The starting design is a nanobody of 116 residues, modelled against a thioesterase from Microbacteriaceae. Binding here is judged by prediction alone, so every structure and outcome below is computed rather than measured.

The target: MNNGAYLANLDHARQELVVRTGLWKRMRDAGMYPVVGAQTIAYRKSLKLGQRYVIESRFLGLDDRAAYLEQRFVVDGEVFARAYVQGRFLYDRGGTVPMDELSRVSGMDPATHPIPAWLHDWAAQIRLPGTRTPTPSTWD

The starting nanobody: EVQLVESGGGLVQAGGSLGLSCSASGLTVSNYVMGWYRQAPGKQREFVARIYPDGFTTYADTVKGRFTISRDNAKNTVYLQMNSLKPEDTAVYYCSSFLPFGPIYWGQGTLVTVSS

Predicted starting complex, target first:
Amino acid sequence: MNNGAYLANLDHARQELVVRTGLWKRMRDAGMYPVVGAQTIAYRKSLKLGQRYVIESRFLGLDDRAAYLEQRFVVDGEVFARAYVQGRFLYDRGGTVPMDELSRVSGMDPATHPIPAWLHDWAAQIRLPGTRTPTPSTWD
Amino acid sequence: EVQLVESGGGLVQAGGSLGLSCSASGLTVSNYVMGWYRQAPGKQREFVARIYPDGFTTYADTVKGRFTISRDNAKNTVYLQMNSLKPEDTAVYYCSSFLPFGPIYWGQGTLVTVSS
């Protein structure tokens, strides 16, 4: 399975998760939608063409900007790949959803649903400036 | 491979009507959140209309009552019926598709020009 196929399958599994948990309807009713802000994936064993696997997905928690999910490709109970996904929330009308509204819609709270410390560090290290801030490409 | 191809753009007088189509391949429109966005010259792309897998629709306030999003699942096509057009509706219209917590796919766009 190529890297693009891994990410595409993770996208579909996240849709299944938000439908199953009722988050999809709550977000839609609140006029908001979730997008991927960033993701990381680690490959342990290669998935072969035609190999049977499942994708396990769960919400991990929130920081001050985003929700985080963990996803795993599993073959016979063994993890073949693992991903972490930063989900950001936008309004249909434009703009980023504030944390108090996100907490209300998601039923999660950053204080009671913290993310692992390394995810905080990762999120801080990979953050890009907002689209209104010039971000020229340089190697420095 | 996802492809979204818009058609139906053109020149229309204010107060007129125009129907846009978005033909999809590489996805099934009834399984995705399908939408229309628009971008006028020098402006940011803005939301116009969205149809969800269960058939629920949402609209930007600026187009409510004038525009209708719909789909034909047998033709794998999404439509935008635009009525009572105004010069401020002039823009390139983009078809979009996404899944929750996923990337947004975009078409190439179709130009709509509304003359006064």

Residues are numbered sequentially along each chain, not by an antibody scheme. The nanobody's CDR3 loop lies between a target helix and the neighbouring strands. Its F101 nestles among the target's R14, V18, P34, F59, L69, G87 and F89, with backbone hydrogen bonds to R14 and P34. In CDR2, Y52 rests on the target's W24 and R28, while D54 and R50 form salt bridges with R28 and D92, respectively. Each variant changes the nanobody and is compared with the parent, the best design so far.

The first variant combines F56H, P100F and G102S, and computed binding goes down sharply. In the parent, F56 of CDR2 leans on the target's R28. In CDR3, P100 sits against Q15, V18 and W24, and G102 grazes several residues, including P34 and V36. The variant has no reliable pose, so its contacts cannot single out a cause.

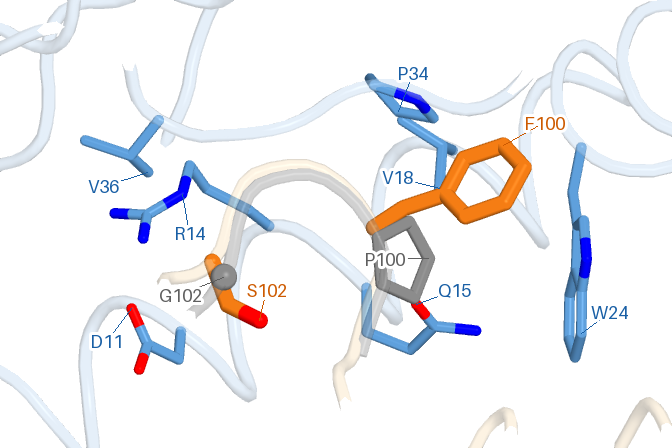
P100F and G102S near the target's Q15, W24 and P34, with old side chains in gray, new ones in orange and target residues in blue. Each close-up shows one of several predicted models, with close polar atoms joined by dashes; the discussion ignores those that don't recur across predictions.

With P53F, T58V and P100F, computed binding goes up. Proline 53 in CDR2 only brushed the target's Q15, but phenylalanine covers Q15, V19 and W24. F100 keeps V18 and W24, reaches M27 and P34, and makes a backbone hydrogen bond to Q15. Position 58 trades a faint touch on D92 for contact with R28. The two rings plausibly bury more of a greasy patch, though the three changes share the credit. This becomes the parent.

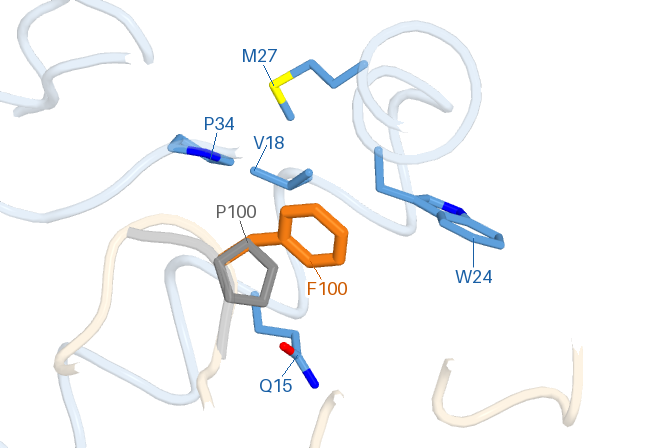
P100F among the target's Q15, V18, W24, M27 and P34.

D54N, L99I and P103V bring a large drop in computed binding. N54 still touches the target's W24, and I99 keeps leucine's partners, D11, H12 and Q15. V103 nearly loses proline's contact with D11, and the binder's F53 slips off Q15. These modest shifts hardly explain the fall, though removing a negative charge near the target's R28 may contribute.

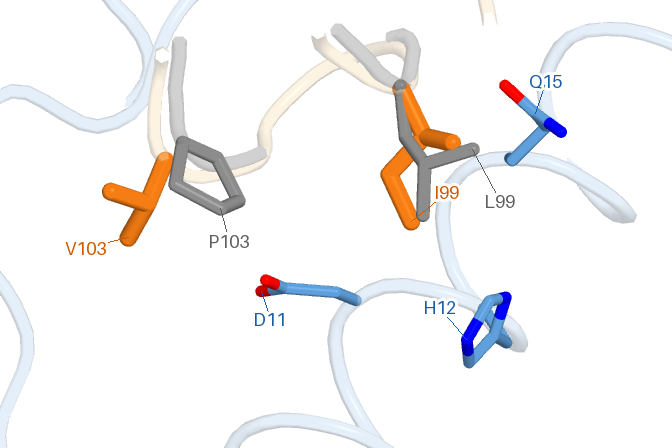
L99I and P103V beside the target's D11, H12 and Q15.

Next come F100H and F101Y in CDR3. Computed binding goes down steeply, leaving no dependable pose. Both parent rings occupy largely nonpolar surroundings, F101 within the pocket lined by the target's F59, L69 and F89. Histidine and tyrosine carry polar groups that are costly to bury without partners, a likely problem at either position.

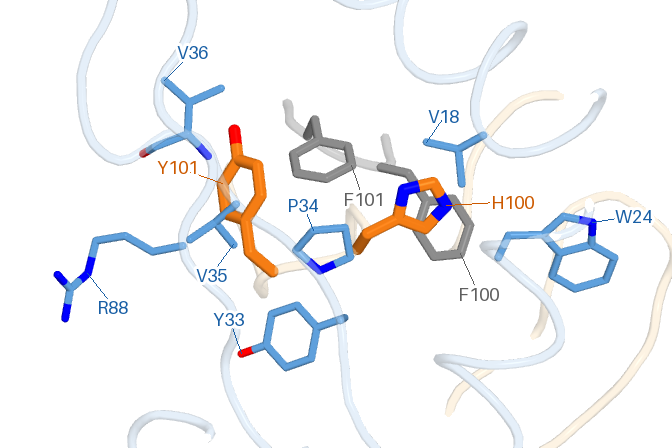
F100H and F101Y laid onto the parent's pose, near the target's V18, W24 and P34.

Under F56W, L99Q and G102F, computed binding falls a long way, and the nanobody cannot be placed with confidence. F56 had rested on the target's R28, and L99 on D11, H12 and Q15. Glycine 102 lies close to both helix and strand, so a ring there may not fit, although the other changes could also matter.

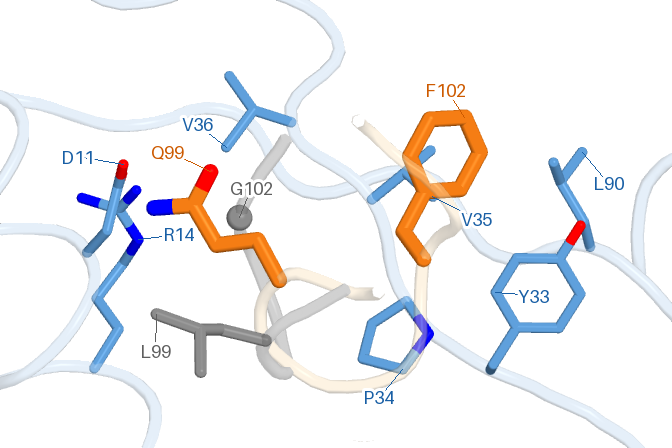
L99Q and G102F superimposed on the parent's pose, by the target's D11, R14, P34 and V36.

Pairing R50Y with F53N in CDR2 sends computed binding far down. No trustworthy pose emerges, but the parent shows what is at stake. Tyrosine cannot replace arginine's salt bridge with the target's D92, and a small, polar asparagine seems a poor substitute for the ring covering V19 and W24.

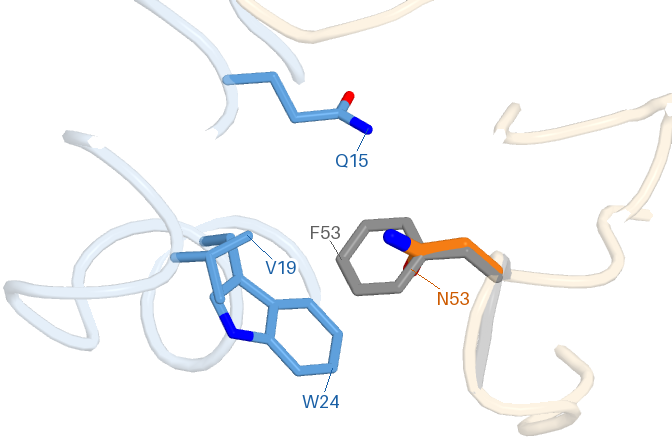
F53N placed on the parent's pose, facing the target's Q15, V19 and W24.

The variant with Y52Q, D54W and F98Y loses a great deal of computed binding and has no settled pose. It removes the ring lying on the target's W24 and R28, puts bulk in place of the small acid beside W24, and adds a hydroxyl to the CDR3 ring against Y33. Any of these could be responsible.

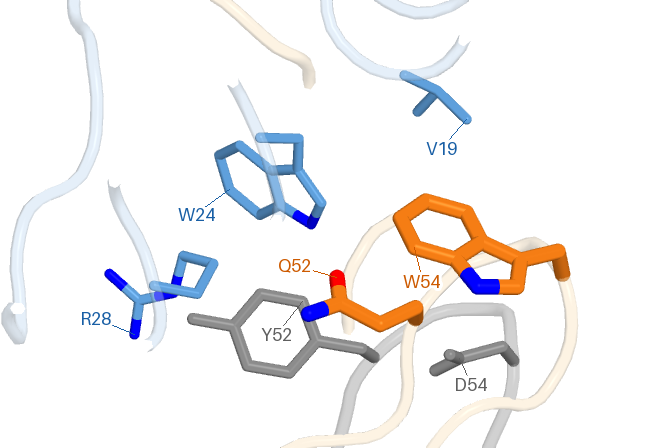
Y52Q and D54W near the target's V19, W24 and R28.

When Y52N joins F56L, computed binding goes down heavily. Both parent rings touch the target's R28, and Y52 also meets W24. Flat aromatic faces suit arginine and tryptophan, so losing both may be why the modelled pose becomes uncertain.

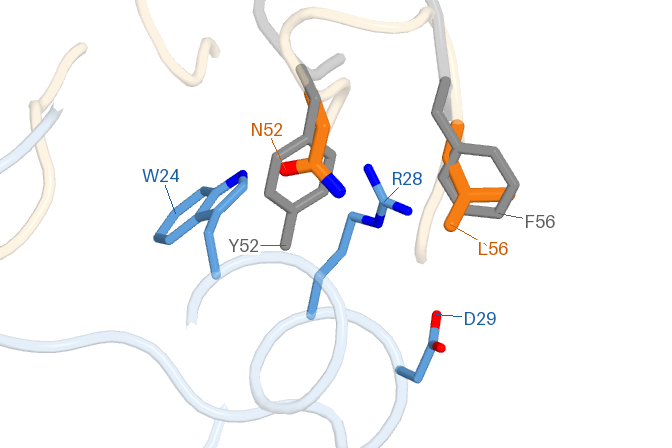
Y52N and F56L alongside the target's W24, R28 and D29.

Y52D and F56Y lower computed binding by a wide margin. D52 forms a salt bridge with the target's R28, and Y56 keeps the old contact with that arginine. However, position 52 no longer covers W24, and the binder's F100 loses M27. The new charge pair apparently cannot make up for what is lost.

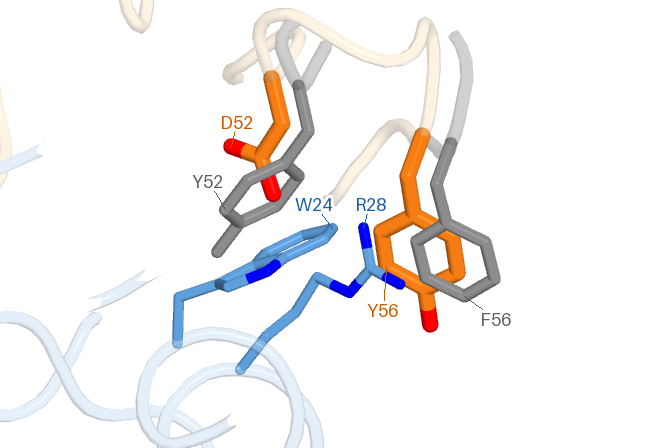
Y52D and F56Y next to the target's W24 and R28.

The next changes are N31D in CDR1 and P103M in CDR3, and computed binding goes up. D31 keeps asparagine's backbone hydrogen bond to the target's Q15. Where proline touched D11, the longer, flexible methionine reaches V36, a natural hydrophobic partner. CDR2 also adjusts: R50 and Y52 meet the target's Y33, and Y52 leaves R28 and hydrogen-bonds to D92. The gain could come from either change, and both pass into the new parent.

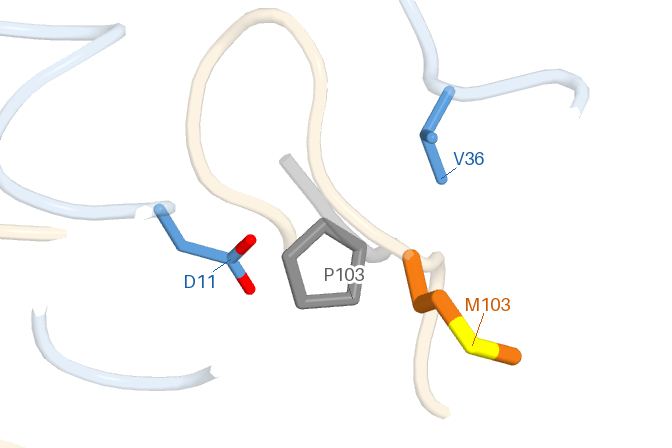
P103M with the target's D11 and V36.

With Y32D and F98S, computed binding goes down markedly. Tyrosine 32 in CDR1 lay against the target's H12, which aspartate scarcely reaches, and serine 98 gives up the contact with Y33. CDR3 gains backbone hydrogen bonds to D11, but D31 loses its bond to Q15, and Y52 loses Y33 and D92. The two rings may help hold the whole binder in register.

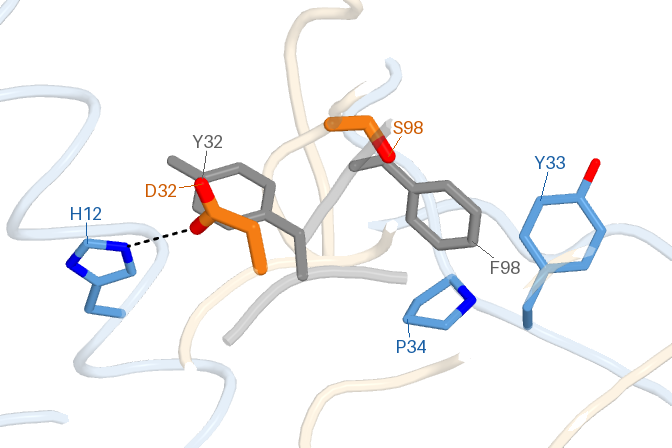
Y32D and F98S near the target's H12, Y33 and P34.

Y52N together with D54A cuts computed binding severely, and no convincing pose remains. In this parent, Y52 touches the target's W24 and Y33 and bonds to D92, while D54 has a hydrogen bond to W24 and a salt bridge with R28. Asparagine is probably too short for the first job, and alanine lacks the chemistry for the second.

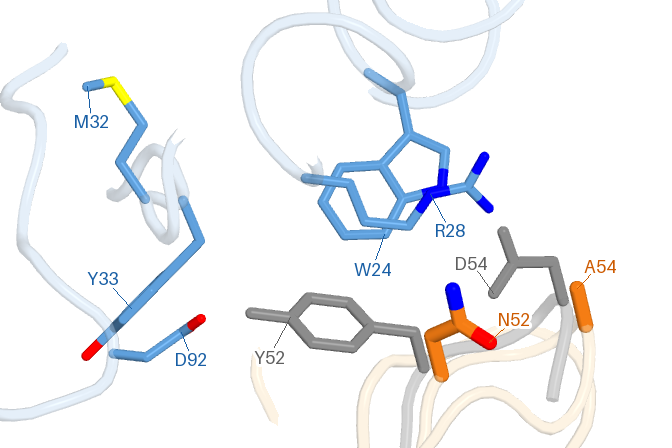
Y52N and D54A overlaid on the parent's pose, among the target's W24, R28, Y33 and D92.

For Y52Q plus F98Y, computed binding is much lower and the pose is unresolved. Both parent residues touch the target's Y33. This pair appeared earlier with D54W, and the result suggests it is damaging even with D54 intact.

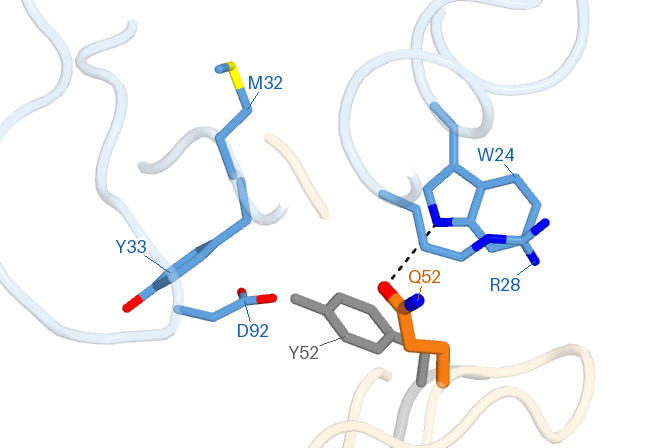
Y52Q surrounded by the target's W24, R28, Y33 and D92.

Combining F98Y with M103I takes computed binding down a long way. Y98 still meets the target's Y33, but the shorter, branched isoleucine only skims V36 and D11. The binder's Y32 gains a hydrogen bond to H12, while Y52 loses Y33 and D92, and D54 loses its bond to W24. Small changes in CDR3 seem able to unsettle CDR2.

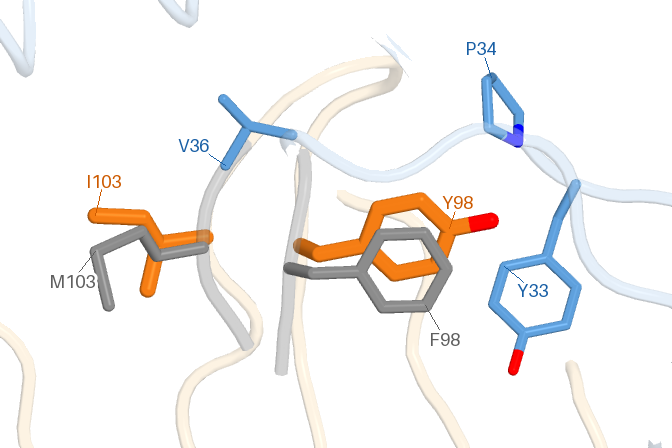
F98Y and M103I by the target's Y33, P34 and V36.

With F56H and I104P, computed binding goes up, and both changes are kept. Histidine retains phenylalanine's contact with the target's R28 and adds W24, perhaps because a compact, polar ring suits that spot. Proline gives up isoleucine's contact with V35, so any benefit from it would be indirect, possibly a stiffer CDR3. F56H and P100F have now each appeared in a gain, which casts suspicion on G102S in the first variant, though the surrounding sequences differ.

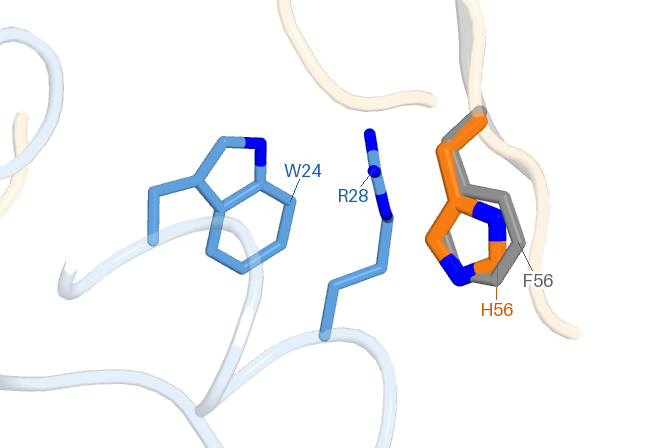
F56H against the target's W24 and R28.

This is the best design overall, carrying N31D, P53F, F56H, T58V, P100F, P103M and I104P. Its computed binding is far above the start, and its interface is predicted with confidence.

The final sequence: EVQLVESGGGLVQAGGSLGLSCSASGLTVSDYVMGWYRQAPGKQREFVARIYFDGHTVYADTVKGRFTISRDNAKNTVYLQMNSLKPEDTAVYYCSSFLFFGMPYWGQGTLVTVSS

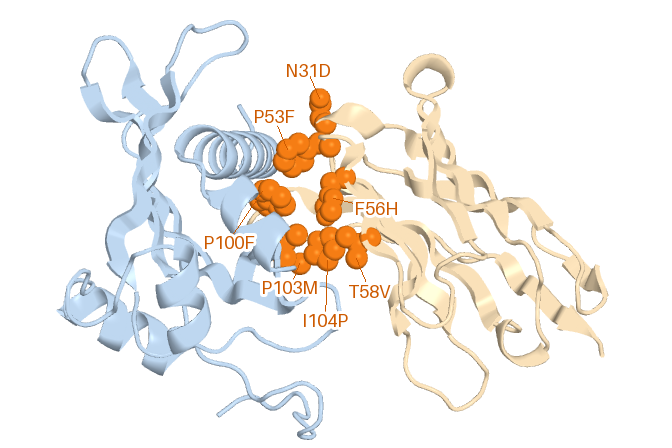
The final complex, with the target in pale blue, the binder in pale orange and side chains that differ from the start as orange spheres.

The changes always came in groups, so the lessons for individual positions are inferences. The predictions favor a hydrophobic core: binder F101 in the pocket by the target's F59, L69 and F89, with F100 and F53 over the patch formed by V18, V19 and W24. Around it, they favor leucine at 99 along the helix, tyrosine at 32 against H12, phenylalanine at 98 against Y33, and methionine at 103 reaching V36.

In CDR2, they favor tyrosine at 52 spanning the target's W24, Y33 and D92, and histidine at 56 against W24 and R28. Complementary charges complete the site, with binder R50 facing D92 and D54 facing R28.

The predictions argue against polar replacements for the core phenylalanines, smaller polar residues at 52, loss of either salt bridge, a hydroxyl at 98, and any side chain in place of glycine 102. Every variant that included one of these had much lower computed binding.